The surface that the binder covered combined a patch of proline and aromatic side chains, an arginine-rich loop, and neighbouring helices bearing polar and charged groups. It belonged to the target, a bacterial protein containing a tetratricopeptide-like helical domain. The binder was a 64-residue helical miniprotein.

Target sequence: MKADDVLEFWFQQCRPWQWFRRRDSFDALVRERFGEAVERALTGDLNHWSCAPSSGLALVLLLDQFPRQIWRGESKAFAGDPQALQLSLEALERGWIAAESQRPRRQFWLMPQLHSEDISVVRAVIPLLERHVDEATANVACRHLAELERFGRYLGRNLALARMSSPEETAFLNAGPGSRSGFASPPQSISPVENAGDGHGPAGAKPHRGVAGAEANGSAR

Starting binder sequence: SYEELEKELSELEYDVDQVENTLIAAIEGVDKSPDKEHAKKVLKVYVKVMKKKGLYTKKMEALL

Here is the predicted structure of the unmutated complex.
Amino acid sequence: MKADDVLEFWFQQCRPWQWFRRRDSFDALVRERFGEAVERALTGDLNHWSCAPSSGLALVLLLDQFPRQIWRGESKAFAGDPQALQLSLEALERGWIAAESQRPRRQFWLMPQLHSEDISVVRAVIPLLERHVDEATANVACRHLAELERFGRYLGRNLALARMSSPEETAFLNAGPGSRSGFASPPQSISPVENAGDGHGPAGAKPHRGVAGAEANGSAR
Amino acid sequence: SYEELEKELSELEYDVDQVENTLIAAIEGVDKSPDKEHAKKVLKVYVKVMKKKGLYTKKMEALL
């Protein structure tokens, strides 16, 4: 498995609406093609990919995006998050995100920061998303921030992480079915705050026939 | 066919929070496409499906 195979798949072969939607056939494809690479990334066997911008971004995808698709609803979906966050923060420090010419690549470099349950990280990423990505993605982070300010955690992860929801969290999740921000869990999961009009990730222009993306919407927020 | 694409897109679940940034990327993809007319039609099918699912907003309309 080469880093360029990961990048070509995600940024060239996938359409943007495949990035943030749930489809079992796409999740199965990701598991089939990249499951071994994801396991190697999680065990540190691919850490040398962090030495360059392109392979580093591929490693971020294997740690942040693909586990959310492969292990939807399981704690393992988030197992790569600490390392993906560190890679994203280091890439920012190294100037790799500012130097990246492709907006979707800048977006996925920053997604680990938007996925963090550390409120200071999410607060700091909002202006970075405005600068390097777009206002719509920054608004997603604003909704994440509001949930962290209110509850200190992303409620959509509670089931996957075996975390007991408080009565307030349960009431909040029950107030609006199915269209919550962050992790696009099934509507019967107790979901976080919804903002109408938020979307799934960006497109390549070229249509692909077949599989829709197991998107970051399989990510817990 | 575009009718088949519409059916495929209609059968999928979408993250409500990502629909707007997805549209931004799809519009950018039209501009970069070697076949802009086909890409525009694909974009129109996506937008049609988002409207039918109740996932299309005035903010998204302003992007078009």

Every structure and every effect on binding described here was predicted by computer, not measured.

In the starting model, the binder's second helix supplied much of the interface. Its Q18 lay against target F20 and V140, its T22, A25 and A26 covered the patch formed by target P16 and W17, and its D17 and E28 made salt bridges with target R143 and R103, respectively. Binder L9, V42 and Y46 also gathered around target W17, while L12 and E13, in the loop after the binder's first helix, met the target's run of arginines, R21 to R23. Each variant was made from, and compared with, the best design so far, called the parent.

The consequence of E13S was greatly weakened predicted binding. In the parent, binder E13 formed a backbone-to-backbone hydrogen bond with target R22; with serine, the binder could not be placed reliably. Serine has the same backbone groups, so that bond alone did not explain the loss. The long, acidic side chain may have helped to settle this loop beside the target's arginines.

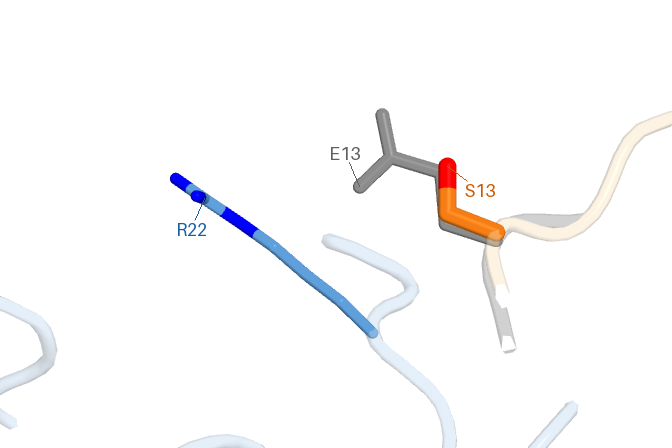
E13S beside target R22, laid onto the parent's pose, with the old side chain in gray, the new one in orange and target residues in blue. Each close-up shows one of several predicted models, with close polar atoms joined by dashes; a bond that most other predictions lack is treated as absent in the text.

In the E20V variant, predicted recognition of the target was poorer than in the parent. Binder E20, in the second helix, had only grazed target A136, and the valine version had no dependable docking position. Valine branches close to the backbone and favors helices less than glutamate does, so the cost may have arisen within the binder.

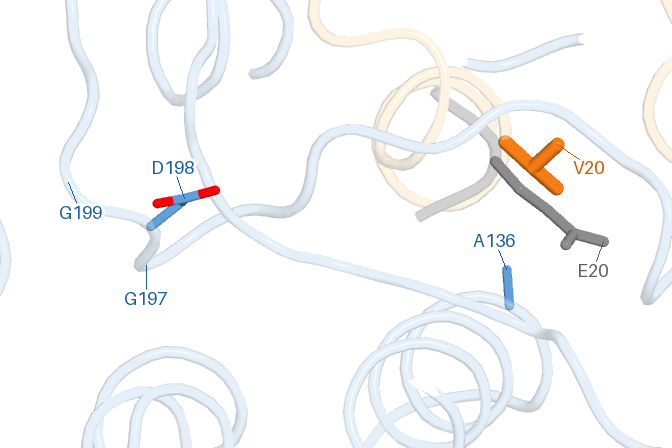
E20V, shown with target A136 and G197 to G199.

Under V16A, modelled binding to the target was worse. Binder V16 sat at the start of the second helix without a lasting target contact, and alanine left the arrangement of the complex uncertain. The contacts offered no explanation, although a smaller side chain might have given less support to the junction of loop and helix.

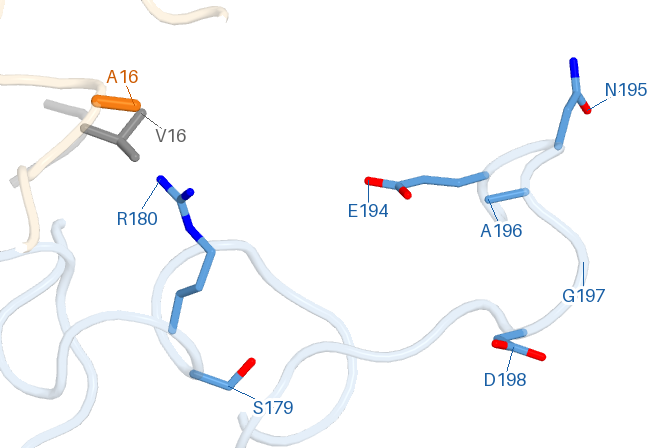
V16A, with target S179, R180 and E194 to D198.

D15S resulted in much weaker predicted binding. Binder D15, at the end of the loop, had brushed target F20, G182 and A184, whereas the serine variant found no well-defined placement. Such light contacts hardly accounted for so large a loss. Aspartate often stabilizes the start of a helix, but so does serine, and the cause remained unclear.

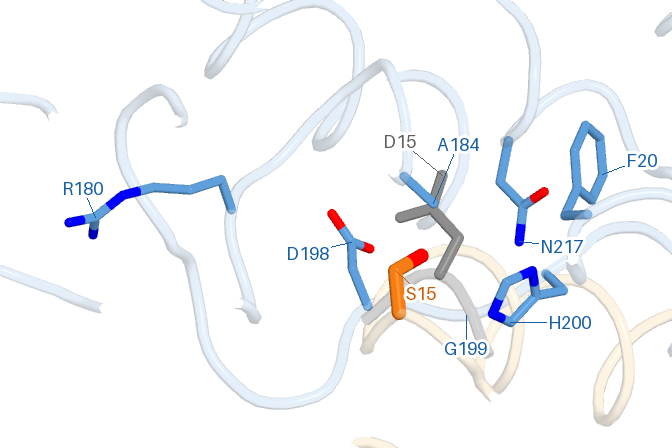
D15S on the parent's pose, with target residues including F20, R180 and A184.

In the A25M variant, computed recognition of the target was far poorer than in the parent. The methyl group of binder A25 had rested on target P16 from the second helix. Methionine yielded no trustworthy complex, which suggested that its long side chain did not fit where the helix approached the target so closely.

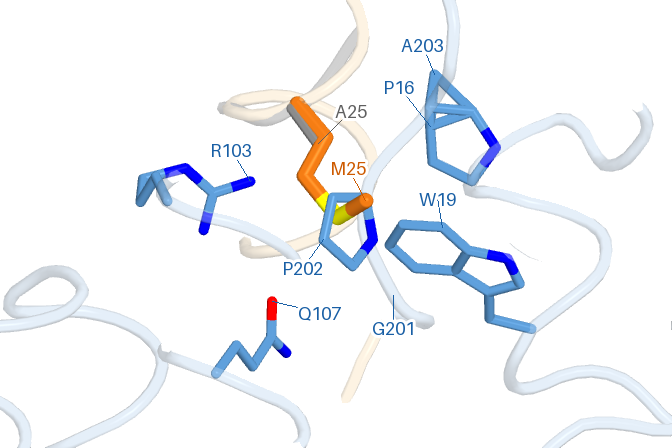
A25M on the parent's pose, with target residues including P16, W19, R103 and Q107.

Under E13W, binding was predicted to be far worse. The parent's backbone hydrogen bond from this loop position to target R22 gave way to an unresolved binding mode. Tryptophan can stack against arginine, but no such benefit appeared. A bulky ring, like the small serine, seemed a poor substitute for a flexible, charged side chain in this parent.

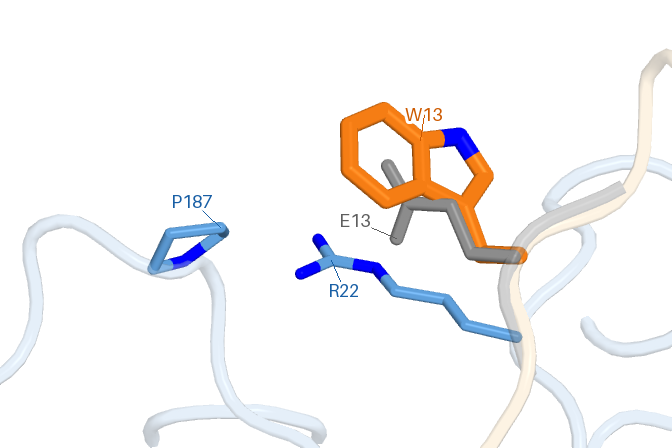
E13W on the parent's pose, beside target R22 and P187.

The consequence of Q18S was sharply weakened binding in the model. Binder Q18 had reached from the second helix to target F20 and V140, and with serine no reliable fit emerged. Both partners are hydrophobic, so glutamine was probably contributing through its length and methylene groups, which serine could not match.

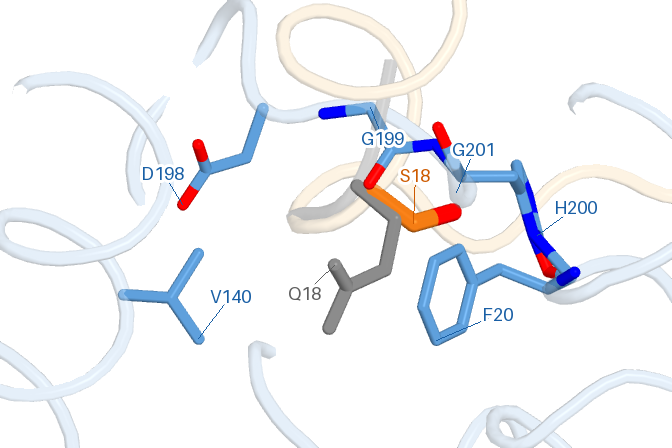
Q18S on the parent's pose, with target F20, V140 and D198 to G201.

In the V16S variant, predicted recognition fell far below that of the parent. Binder V16 had no persistent partner on the target, yet serine, like alanine, left the docking unsettled. The greater loss with the polar residue was consistent with a need for hydrophobic bulk here, perhaps to maintain the binder's own shape.

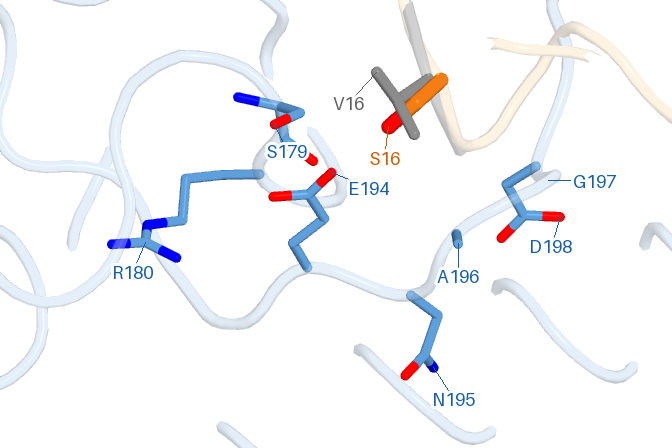
V16S on the parent's pose, with target S179, R180 and E194 to D198.

Under A25T, predicted binding was better. Where alanine had met only target P16, threonine also packed against target W19 and P104 and formed a hydrogen bond with target R103, as the binder shifted position. With a methyl and a hydroxyl on a compact frame, threonine apparently suited a site where nonpolar rings lay next to an arginine. This variant became the parent.

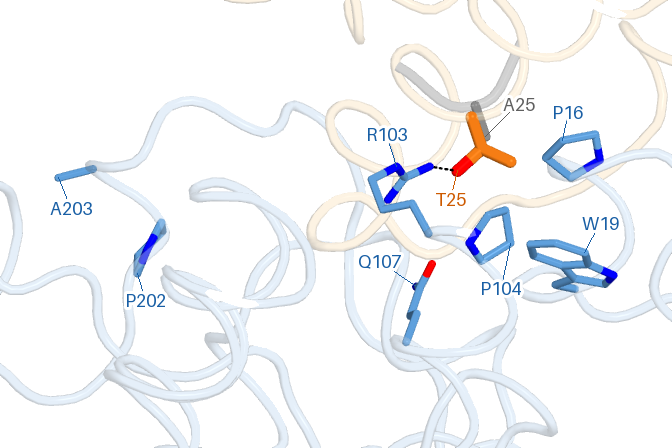
A25T among target residues including P16, W19, R103 and P104.

K53F led to greatly weakened computed binding. Binder K53, in the third helix, had made no regular contact with the target, and the phenylalanine variant could not be docked with any certainty. No lost contact explained this. Exchanging a charged residue for an aromatic one may have disturbed the binder's fold or surface.

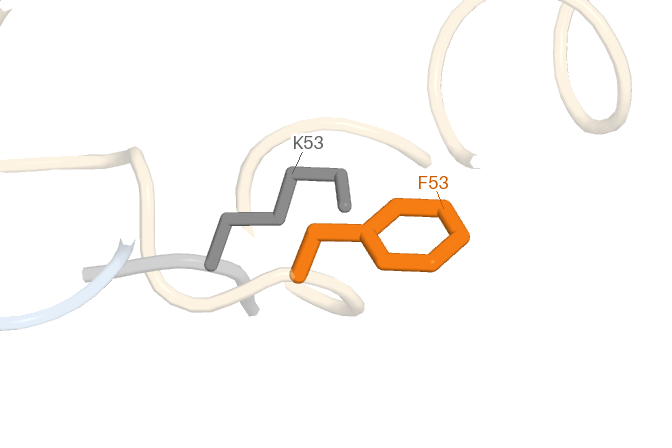
K53F, with no target residue near enough to be drawn.

In the T25F variant, modelled recognition of the target was far poorer than in the parent. Binder T25 had fitted among target P16, W19 and P104 while hydrogen bonding to target R103. Phenylalanine removed the hydroxyl, added a large ring and gave no credible placement. Together with the methionine result, this pointed to a size limit at the position.

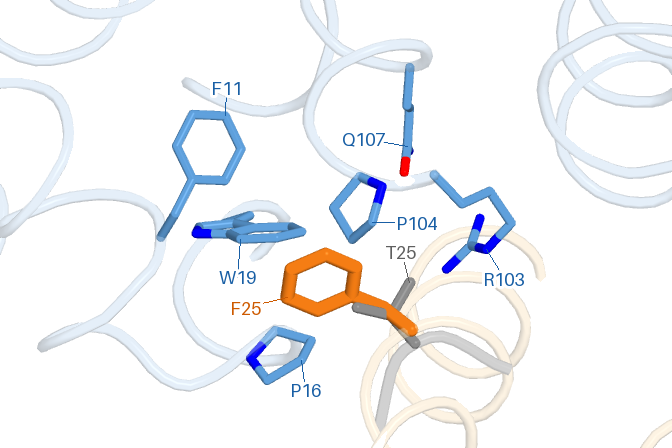
T25F on the parent's pose, with target F11, P16, W19, R103, P104 and Q107.

Under Q18M, binding was expected to be better. In the parent, binder Q18 lay against target F20; methionine kept that contact and added target A220. The binder also moved, and its N21 gained hydrogen bonds to target Q107 and D134. Methionine offers the reach that serine lacked without glutamine's polar tip, which plausibly suited the aromatic neighbour, though some of the benefit may have come through the new hydrogen bonds. Q18M was carried forward alongside A25T.

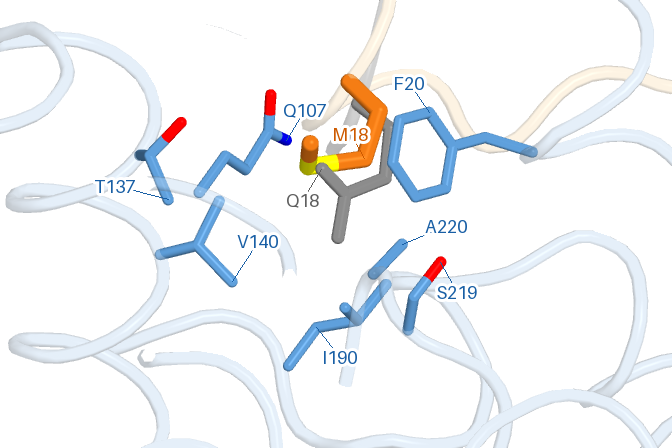
Q18M, with target residues including F20, Q107, V140 and A220.

The consequence of D17S was essentially preserved predicted binding. Binder D17, in the second helix, had packed against target R143 and formed a salt bridge with it. Serine, in an altered pose, only skimmed target V140 and R143. The salt bridge thus seemed to contribute little overall, as can happen when water competes for charged groups. The parent kept D17.

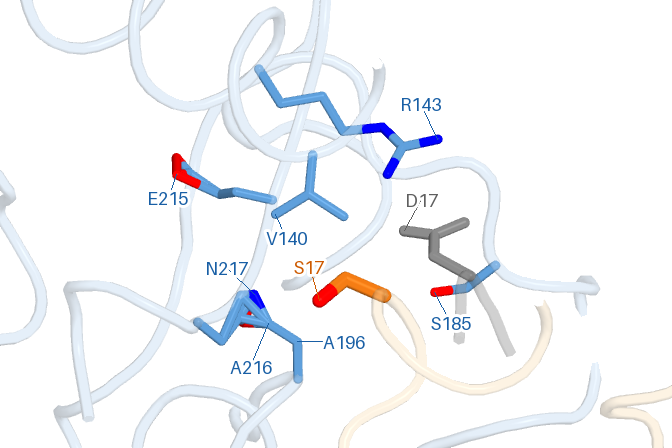
D17S, with target residues including V140 and R143.

In the L12G variant, predicted recognition of the target was greatly improved over the parent. Binder L12 had leaned on target R21 and R23, whereas glycine made only glancing contact with target R21 to R23. As the binder repositioned, however, its E8 gained a hydrogen bond involving the backbone with target R21, and its E11 gained packing and a salt bridge with target R23. Removing leucine may have cleared room for these acidic residues, or glycine's flexibility may have let the loop turn differently. A change can therefore matter most through its neighbours. L12G joined the parent.

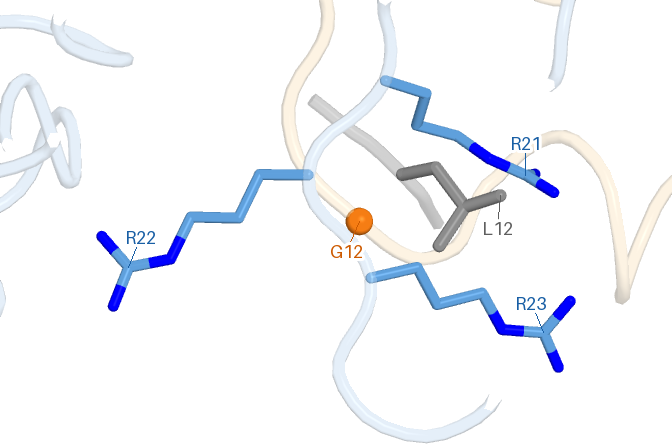
L12G beside target R21, R22 and R23.

Under D15I, computed binding was about the same. In this parent, binder D15 packed against target F20 and shared a backbone-to-backbone hydrogen bond with it. Isoleucine retained both interactions despite a shift in pose, suggesting that the charge was dispensable here. Serine had been tested in a different parent, so its loss was not directly comparable. D15 was retained.

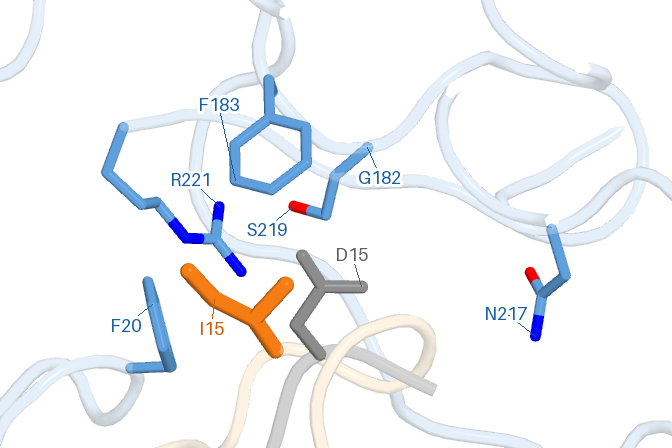
D15I, with target residues including F20, G182 and F183.

Y14F left predicted binding largely preserved. Binder Y14, in the loop, had both rested against target R21 and hydrogen bonded to it. With phenylalanine the pose adjusted and only the packing remained, implying that the hydroxyl added little. The parent kept its tyrosine.

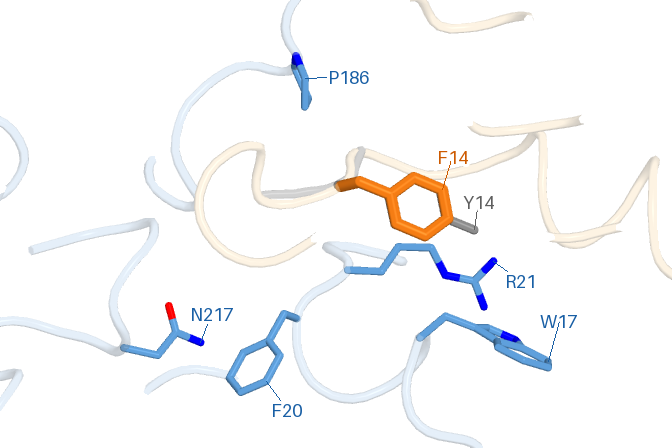
Y14F, with target residues including W17, F20 and R21.

In the E13R variant, modelled recognition was roughly equal to that of the parent. The backbone hydrogen bond to target R22 survived, although the new arginine brought a like charge close to that residue. The pose moved, binder E8 lost its packing against target R23, and binder Y14 lost its hydrogen bond to target R21. Negative charge was evidently not required here. Arginine may have been tolerated, unlike serine and tryptophan, because it is long, flexible and polar like glutamate, or because this parent was more forgiving. The change was not kept.

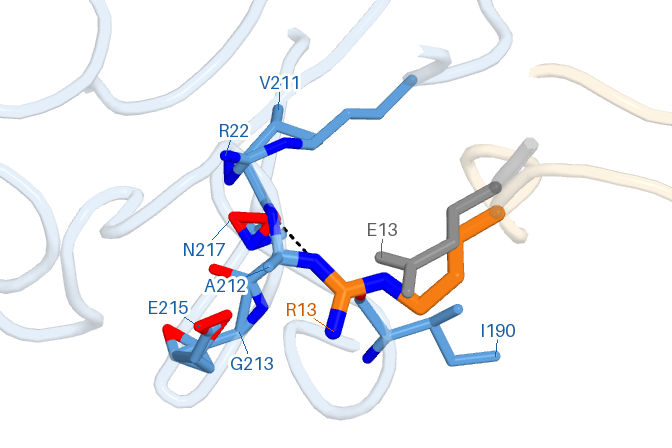
E13R, with target residues including R22, I190 and E215.

The best design overall carried L12G, Q18M and A25T. Its predicted binding was far better than that of the starting design, and its interface was modelled with confidence.

Final binder sequence: SYEELEKELSEGEYDVDMVENTLITAIEGVDKSPDKEHAKKVLKVYVKVMKKKGLYTKKMEALL

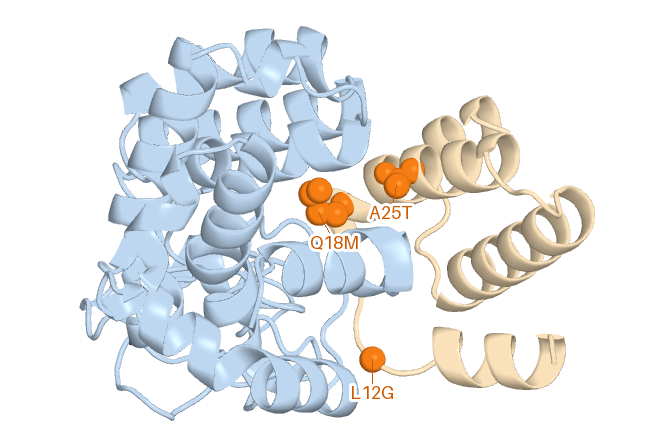
The whole final complex, with the target in pale blue, the binder in pale orange and the side chains that differ from the start as orange spheres.

Taken together, the predictions favored a second helix with closely fitted side chains: a long, nonpolar methionine at binder position 18 against target F20, and a compact threonine at position 25 that could pack against target P16 and W19 while hydrogen bonding to target R103. Around them, binder N21 bonded to target Q107, D134 and T137, binder E28 paired with target R103, and binder L9, T22, V42 and Y46 surrounded target W17, although these positions were never varied. Opposite the target's arginine loop, the favored arrangement was glycine at binder position 12, with acidic E8 and E11 nearby and backbone hydrogen bonds from binder positions 13 and 15 to target R22 and F20.

In the parents where they were tested, the negative charges at binder positions 13, 15 and 17 and the hydroxyl at 14 could each be given up at little predicted cost. The predictions argued against large side chains at 25, serine at 18, smaller replacements for valine at 16, valine at 20 and phenylalanine at 53, and, at least in the starting design, against serine or tryptophan at 13 and serine at 15.